User: The target is an ABM domain-containing protein from Devosia, possibly just one domain of it, and the binder is an antibody Fv.

Target sequence: MILRQWSARIRTADEARYVAYIEETGAAHYAATDGNLGFQILTSAEADGISTITTLSWWTDLAAVKRFAGEDYQRAQYYPEDDAFLVERTEFVQHHLVRASAMGGVR

Starting heavy (VH) and light (VL) chains: VH: QVQLVQSGAEVRKPGASTKVSCKASGYTFTDYWMHWVRQAPGQGLEWMGIIDAQYGSTTYAQKLQGRVTMTRDTSTSTVYMELSSLRSEDTAVYYCARGGGRRGLSIWILDYWGQGTLVTVSS VL: QSVLTQPSSVSGTPGQRVTISCSGSSSNIRYPSVNWYQQLPGTAPKLLIYGNDKRPSGVPDRFSGSKSGTSASLAISGLQSEDEADYYCAAFFLSTASLVFGGGTKLTVL

In silico complex, binder last:
Amino acid sequence: MILRQWSARIRTADEARYVAYIEETGAAHYAATDGNLGFQILTSAEADGISTITTLSWWTDLAAVKRFAGEDYQRAQYYPEDDAFLVERTEFVQHHLVRASAMGGVR
Amino acid sequence: QVQLVQSGAEVRKPGASTKVSCKASGYTFTDYWMHWVRQAPGQGLEWMGIIDAQYGSTTYAQKLQGRVTMTRDTSTSTVYMELSSLRSEDTAVYYCARGGGRRGLSIWILDYWGQGTLVTVSS
Amino acid sequence: QSVLTQPSSVSGTPGQRVTISCSGSSSNIRYPSVNWYQQLPGTAPKLLIYGNDKRPSGVPDRFSGSKSGTSASLAISGLQSEDEADYYCAAFFLSTASLVFGGGTKLTVL
Repeated sequence: MILRQWSARIRTADEARYVAYIEETGAAHYAATDGNLGFQILTSAEADGISTITTLSWWTDLAAVKRFAGEDYQRAQYYPEDDAFLVERTEFVQHHLVRASAMGGVR
Repeated sequence: QVQLVQSGAEVRKPGASTKVSCKASGYTFTDYWMHWVRQAPGQGLEWMGIIDAQYGSTTYAQKLQGRVTMTRDTSTSTVYMELSSLRSEDTAVYYCARGGGRRGLSIWILDYWGQGTLVTVSS
Repeated sequence: QSVLTQPSSVSGTPGQRVTISCSGSSSNIRYPSVNWYQQLPGTAPKLLIYGNDKRPSGVPDRFSGSKSGTSASLAISGLQSEDEADYYCAAFFLSTASLVFGGGTKLTVL
């Protein structure tokens, strides 16, 4: 199981709108890709009206990641309107081998 | 010029299968996803499913799971939709429609549509 | 059970402004974007509006979209006889990984 992690910086005022955009674009693409096991979209407010936004996506194997991201899978993928939100881009994404996992019910 | 050209009208008996084709031209076929949407006579649009033209990944409407199969042939830039165990309520016009993908808009925005294929299920 | 509710019909006269509503069925379900499709009589649907309010190339600017909360609206200003068609809203629902169409609205130009 592989965790794909992407993070970038946005204006705090844009958090809700950009989460919505990601849900329609990248996360909707996760949902249609064989071998996706789920995702989370995270925000963390910083100083000066800037937030970090992070997507976490879980995949059965590297072949599944490649079905989503293509052969150059370590490079971040962007949709046409991402640039309207991003203060700072991330060029590369991280991939982690998941060694242990547990998750409780959502409250 | 983006074009989606579908196969001709079909008449089928209940319990049979139908397979409708959609040939794409005017763009890089493998960069986009393809949807299938149907419309029964006098009714609204009903989404059936989506296929990734590059990898063949599919997601089907829950109502149709187990009866619908979508495939593609990258050498002919063609997608196919096969619906089995046909019933009279499957009588509809069947449309292919292009979604985004690695290019363009979201995969869930249907920017170009085929002309439609009438499938009639009658005894 | 349609998650997206549209009126079954609306009407207007040439030159008027008409609106067609599209609303979520029962809860604060988040609809990040609503798209609109026009279906002229006897033809395939055509993308009219995407992302709530954006027009693809070739769609006249008298067509506009907006969204407030869980409700979206398509507006047609300067109504013309050729606008007589069925109009569908649509949204992607991440929880079911599915596209849902509204029931459709028949626009009659009187």

Where is the site?

Reply: It is mostly helical, covering the target's Val19 to Asp34, Phe39 on a strand, and patches around Arg67 and Tyr79. Numbering is sequential along each chain, not by an antibody scheme. All structures here are modeled, so every binding effect is a prediction, not a measurement.

User: Evaluate light R30G: is it predicted to bind better, worse or equivalently?

Reply: Much worse. Light Arg30, in CDR-L1, forms a salt bridge with target Glu23, hydrogen-bonds to the Ala16 backbone and rests against Ala20. Glycine offers neither charge nor reach, which probably explains why the mutant has no reliable modeled pose. The starting design remains the incumbent, the best so far.

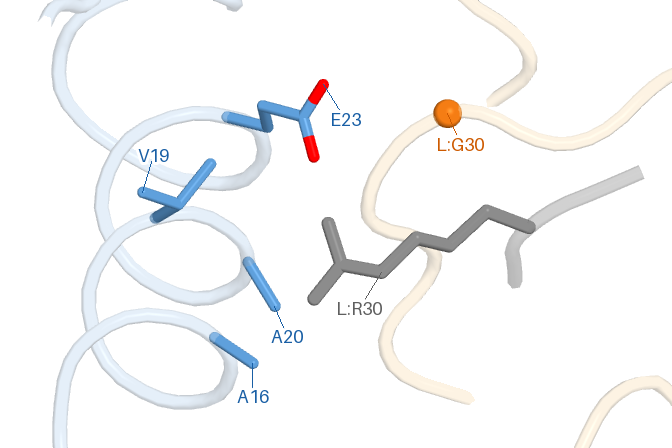
Light R30G laid onto the earlier pose, with the old side chain gray, the new orange, and target Ala16, Val19, Ala20 and Glu23 blue. These views use one predicted model apiece and draw its polar contacts as dashes; some don't hold up in repeat predictions, and the text doesn't count them.

User: Tell me plainly whether heavy Y55G helps or harms predicted binding.

Reply: It harms it badly. Heavy Tyr55, in CDR-H2, lies against target Arg67, and an aromatic ring makes a good surface for arginine. Glycine removes that surface, and the mutant cannot be placed with confidence.

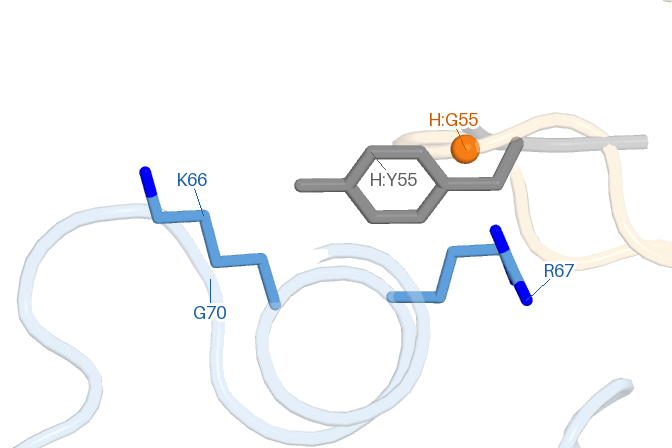
Heavy Y55G with target Lys66, Arg67 and Gly70.

User: Is the heavy S57R mutant expected to be a poorer binder than the incumbent?

Reply: Yes, far poorer. Heavy Ser57, also in CDR-H2, only grazes target Ala32, Asp34 and Arg67. Arginine might seem a partner for Asp34, but no trustworthy pose emerges. Its bulk, or its charge near Arg67, may be the trouble.

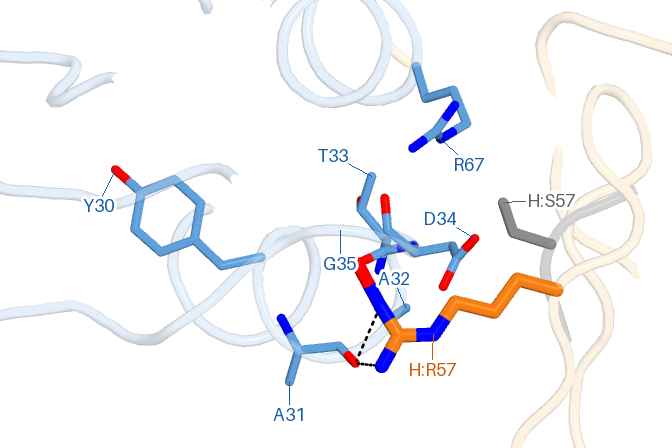
Heavy S57R with target residues including Ala32, Asp34 and Arg67.

User: What do heavy S57E and light L94F together do to predicted affinity?

Reply: They reduce it sharply, leaving the pose uncertain. Glutamate puts a negative charge near target Asp34, while phenylalanine enlarges light Leu94, a CDR-L3 residue nestled against target Phe39. Either substitution could be responsible.

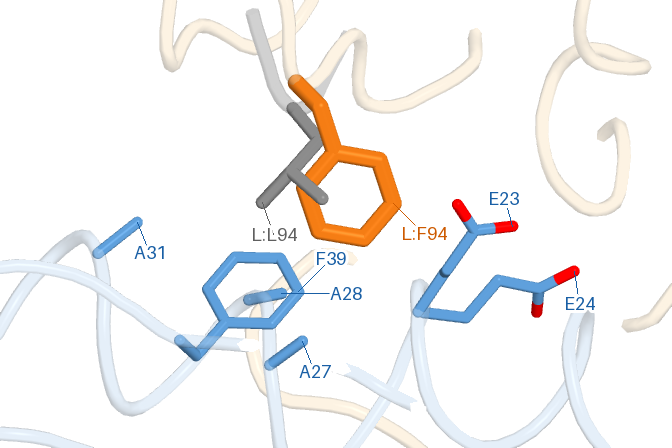
Light L94F laid onto the earlier pose, with target residues including Ala27 and Phe39.

User: How does heavy W108Y compare in the predictions: better, worse or equivalent?

Reply: Better, and this mutant becomes the incumbent. Heavy Trp108, in CDR-H3, sits against target Ala28, and tyrosine does the same. The smaller ring may fit the helix more comfortably, but the contacts do not explain the gain.

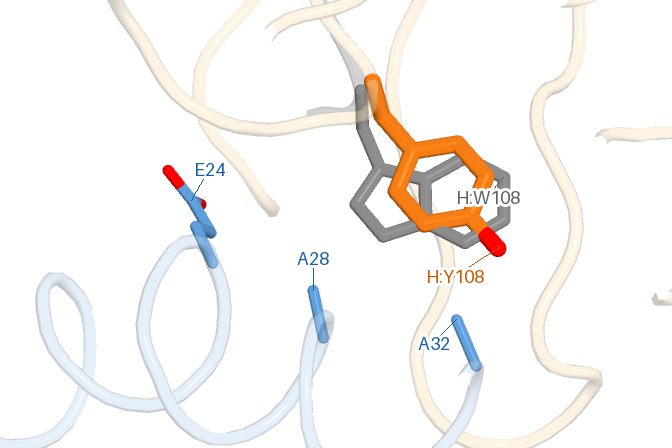
Heavy W108Y with target Glu24, Ala28 and Ala32.

User: Does heavy T59K help or harm modeled binding?

Reply: It helps, so it joins heavy W108Y in the incumbent. Heavy Thr59, in CDR-H2, just brushes target Ala31 and Ala32. Lysine lies against Ala32 and hydrogen-bonds to the Ala31 backbone, so its length probably lets it reach a carbonyl at the helix's end. Meanwhile, heavy Ile107 gains contact with target His29, and light Leu94 leaves target Ala27.

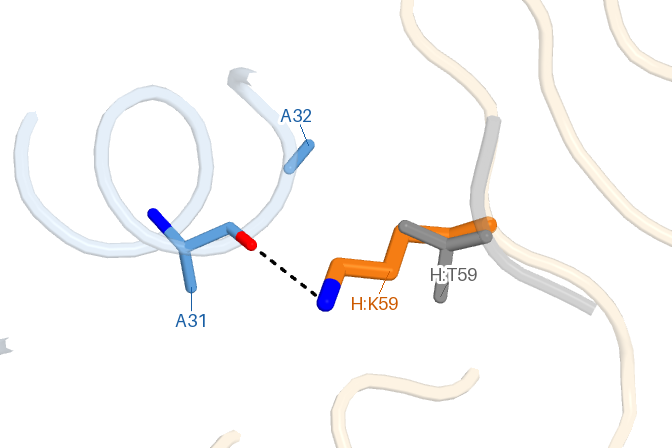
Heavy T59K with target Ala31 and Ala32.

User: Is the mutant with heavy S57V and light P32H predicted to be poorer than the incumbent?

Reply: Yes, by a wide margin, with no dependable pose. In the incumbent, heavy Ser57 fits against target Thr33 and Asp34 and hydrogen-bonds to the Asp34 backbone, while light Pro32, in CDR-L1, touches target Glu24. Valine lacks serine's hydroxyl, and histidine gives up proline's rigidity. The effects cannot be separated, though every mutant tried with a larger residue at heavy 57 fares badly.

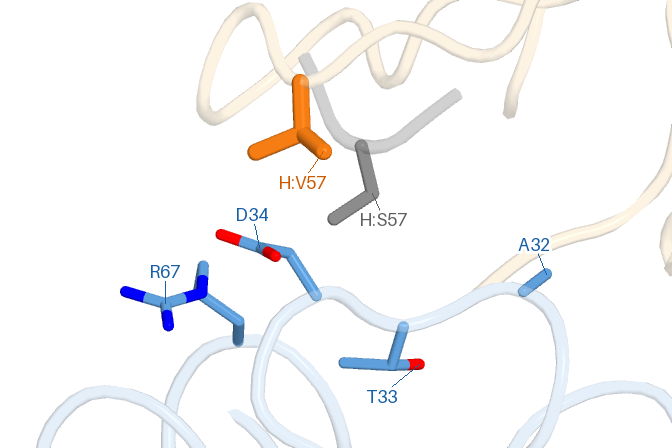
Heavy S57V with target Ala32, Thr33, Asp34 and Arg67.

User: What does heavy I107A do to computed affinity?

Reply: It lowers it greatly. Heavy Ile107, in CDR-H3, leans on target His29, whereas alanine makes no lasting contact. Light Leu94 regains target Ala27, but the hydrogen bonds from heavy Ser57 and Lys59 disappear. Isoleucine's bulk may therefore help seat the neighboring loop too.

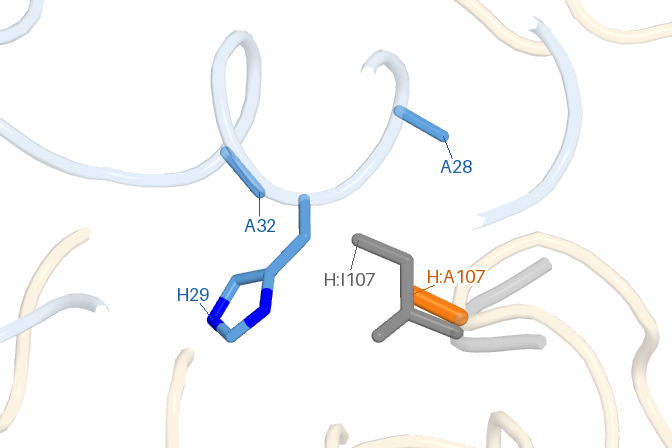
Heavy I107A with target Ala28, His29 and Ala32.

User: Evaluate heavy R102P with heavy G104I: better, worse or equivalent in the model?

Reply: Better, and both substitutions enter the incumbent. Heavy Arg102, which initially bonds to the target Arg67 backbone, has no stable contact by this stage. Proline instead meets target His29, as heavy Ile107 leaves it. Heavy Gly104 skims target Pro80, and isoleucine skims both Tyr79 and Pro80. Light Leu94 also picks up target Ala27. Adding proline and removing glycine could each stiffen CDR-H3, so neither gets sole credit.

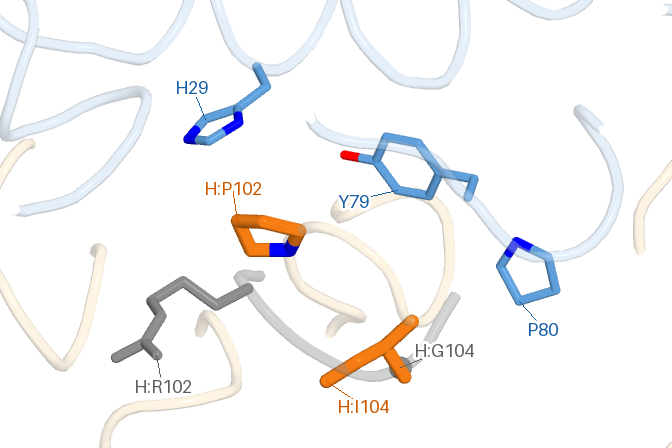
Heavy R102P and G104I with target His29, Tyr79 and Pro80.

User: Plainly, do heavy T58V and heavy L105V help or harm predicted binding?

Reply: Neither, really, so the incumbent stays. Heavy Thr58 in CDR-H2 is at the fringe of target Ala32 and Asp34, and heavy Leu105 in CDR-H3 at the fringe of Tyr79. Both valines keep those faint contacts, suggesting that these positions tolerate modest changes.

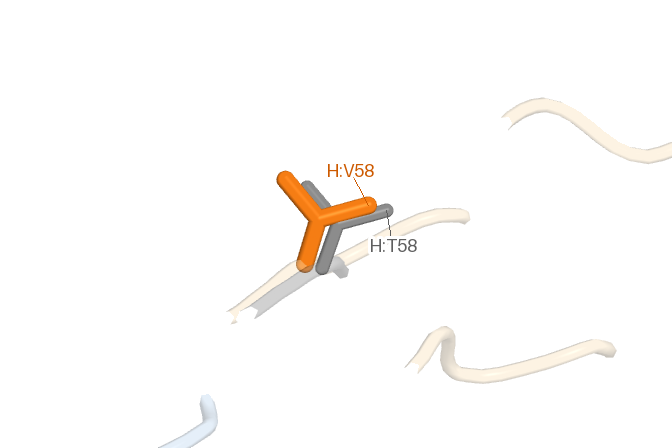
Heavy T58V, with no target residue close enough to be drawn.

User: Should heavy Y55D be expected to bind more poorly than the incumbent?

Reply: Yes, far more poorly. Aspartate could in principle pair with target Arg67, but it hardly reaches the residue that tyrosine lies against. Heavy Ser57 also loses its hold on target Thr33 and Asp34. Together with the glycine mutant, this suggests that the ring's broad surface matters, and that an opposite charge does not replace it.

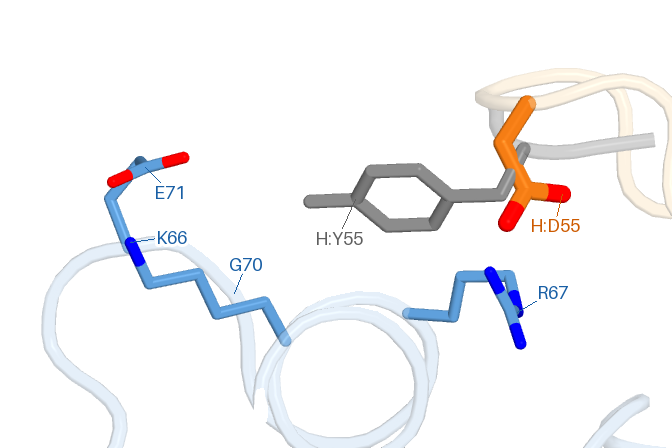
Heavy Y55D with target Lys66, Arg67, Gly70 and Glu71.

User: What happens to predicted affinity with heavy D52L and heavy T58Q?

Reply: It falls steeply. Heavy Asp52, in CDR-H2, makes only glancing contact with target Arg67, as does leucine, though without the complementary charge. Glutamine loses threonine's light touch on target Ala32 and Asp34. Heavy Ser57 again detaches from Thr33 and Asp34, so one or both substitutions may disturb the loop.

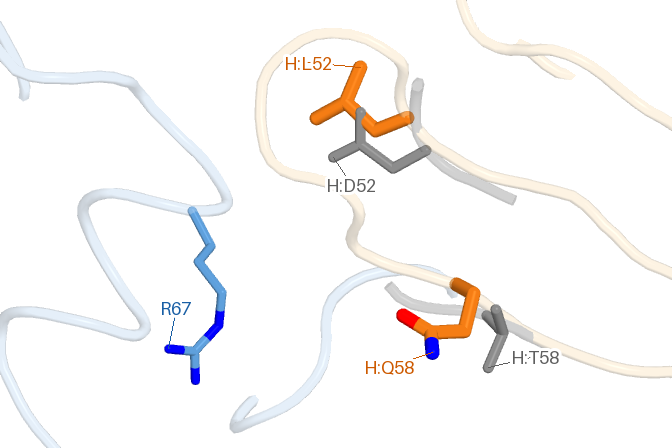
Heavy T58Q and D52L with target Arg67.

User: Evaluate heavy Y108E with light S33G: is the prediction better, worse or equivalent?

Reply: Far worse. Glutamate still touches target Ala28, but offers a charge to a nonpolar spot. Light Ser33, in CDR-L1, hydrogen-bonds to target Glu24 through both backbone and side chain, while glycine keeps no consistent contact. The pose shifts: heavy Arg103 picks up target Tyr79 and heavy Ile107 picks up Ala28, but heavy Trp33 leaves His29 and heavy Ser57 loses Thr33 and its bond to Asp34. Either substitution could drive this.

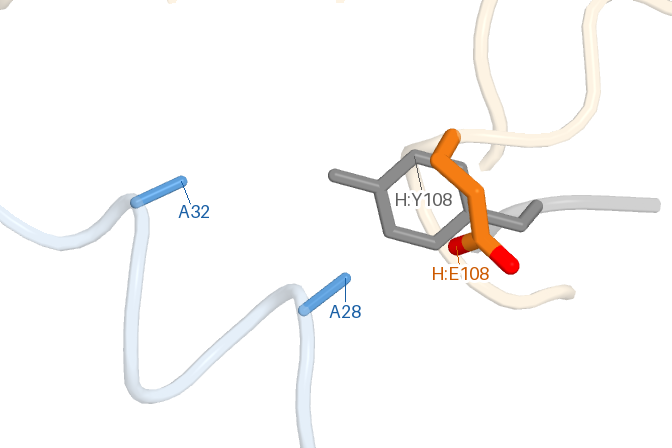
Heavy Y108E with target Ala28 and Ala32.

User: Does heavy R103F help or harm binding, as modeled?

Reply: It harms it severely. Heavy Arg103, in CDR-H3, lies along target Gln77 and Tyr78, while phenylalanine finds no steady partner. This loop probably suits a long, flexible, polar side chain. Heavy Leu105, Ser106 and Ile107 gain contacts, but heavy Pro102 leaves target His29 and light Ser33 loses its backbone bond to target Glu24.

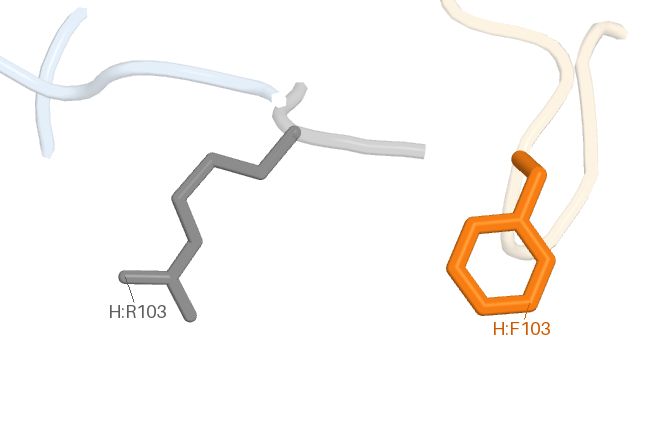
Heavy R103F, with the old binder laid onto the new pose and no target residue close enough to be drawn.

User: Is heavy D52N predicted to be a poorer binder than the incumbent?

Reply: Yes, poorer. Asparagine keeps aspartate's shape but loses its charge and its faint contact with target Arg67. New backbone-directed hydrogen bonds, from heavy Tyr55 to target Lys66 and heavy Arg103 to target Tyr78, do not compensate, nor does heavy Pro102 meeting Tyr79. Since the leucine mutant also lacks the charge, attraction to Arg67 plausibly matters.

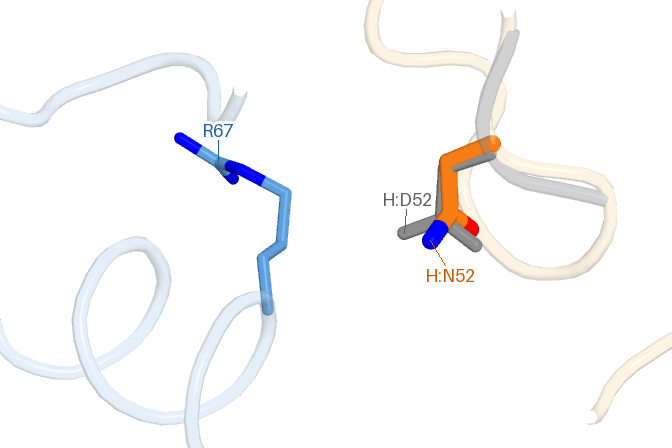
Heavy D52N with target Arg67.

User: Which design is best overall?

Reply: The incumbent with heavy T59K, R102P, G104I and W108Y, and an unchanged light chain. It is predicted to bind far better than the start, with a confidently modeled interface.

Final sequences: VH: QVQLVQSGAEVRKPGASTKVSCKASGYTFTDYWMHWVRQAPGQGLEWMGIIDAQYGSTKYAQKLQGRVTMTRDTSTSTVYMELSSLRSEDTAVYYCARGGGPRILSIYILDYWGQGTLVTVSS VL: QSVLTQPSSVSGTPGQRVTISCSGSSSNIRYPSVNWYQQLPGTAPKLLIYGNDKRPSGVPDRFSGSKSGTSASLAISGLQSEDEADYYCAAFFLSTASLVFGGGTKLTVL

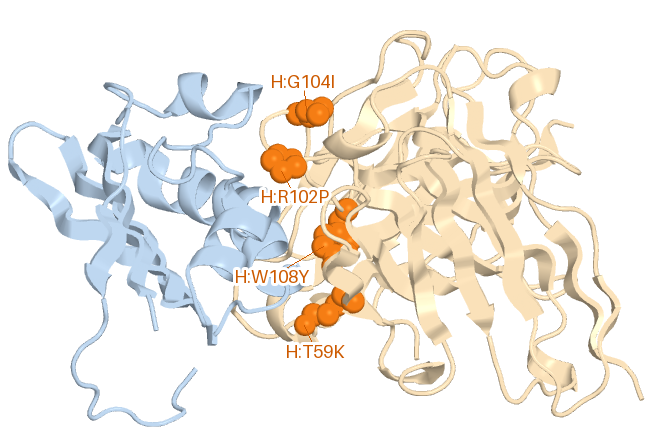
The whole final complex, with the target pale blue, the binder pale orange and side chains differing from the start as orange spheres.

User: What does this target want from a binder?

Reply: The predictions favor rings and nonpolar surfaces along its helix: heavy Tyr108 and light Phe92 on Ala28, heavy Trp33 and Pro102 on His29, and light Leu94 on Ala27 and nearby Phe39. Heavy Pro102 is supported only in combination with Ile104.

Around these, they favor hydrogen bonds from long heavy Lys59 to the target's Ala31 backbone, small heavy Ser57 to its Asp34 backbone, and heavy Ser106 and light Ser33 to Glu24. Target Arg67 suits aromatic heavy Tyr55 with acidic heavy Asp52 nearby, Gln77 and Tyr78 suit heavy Arg103, and Glu81 pairs with light Lys54.

They disfavor enlarging heavy Ser57, replacing the heavy Tyr55 ring, neutralizing heavy Asp52 or putting phenylalanine at heavy 103. They also disfavor trimming light Arg30 or heavy Ile107, although neither is a firm contact in the final model and both were tested only in earlier designs.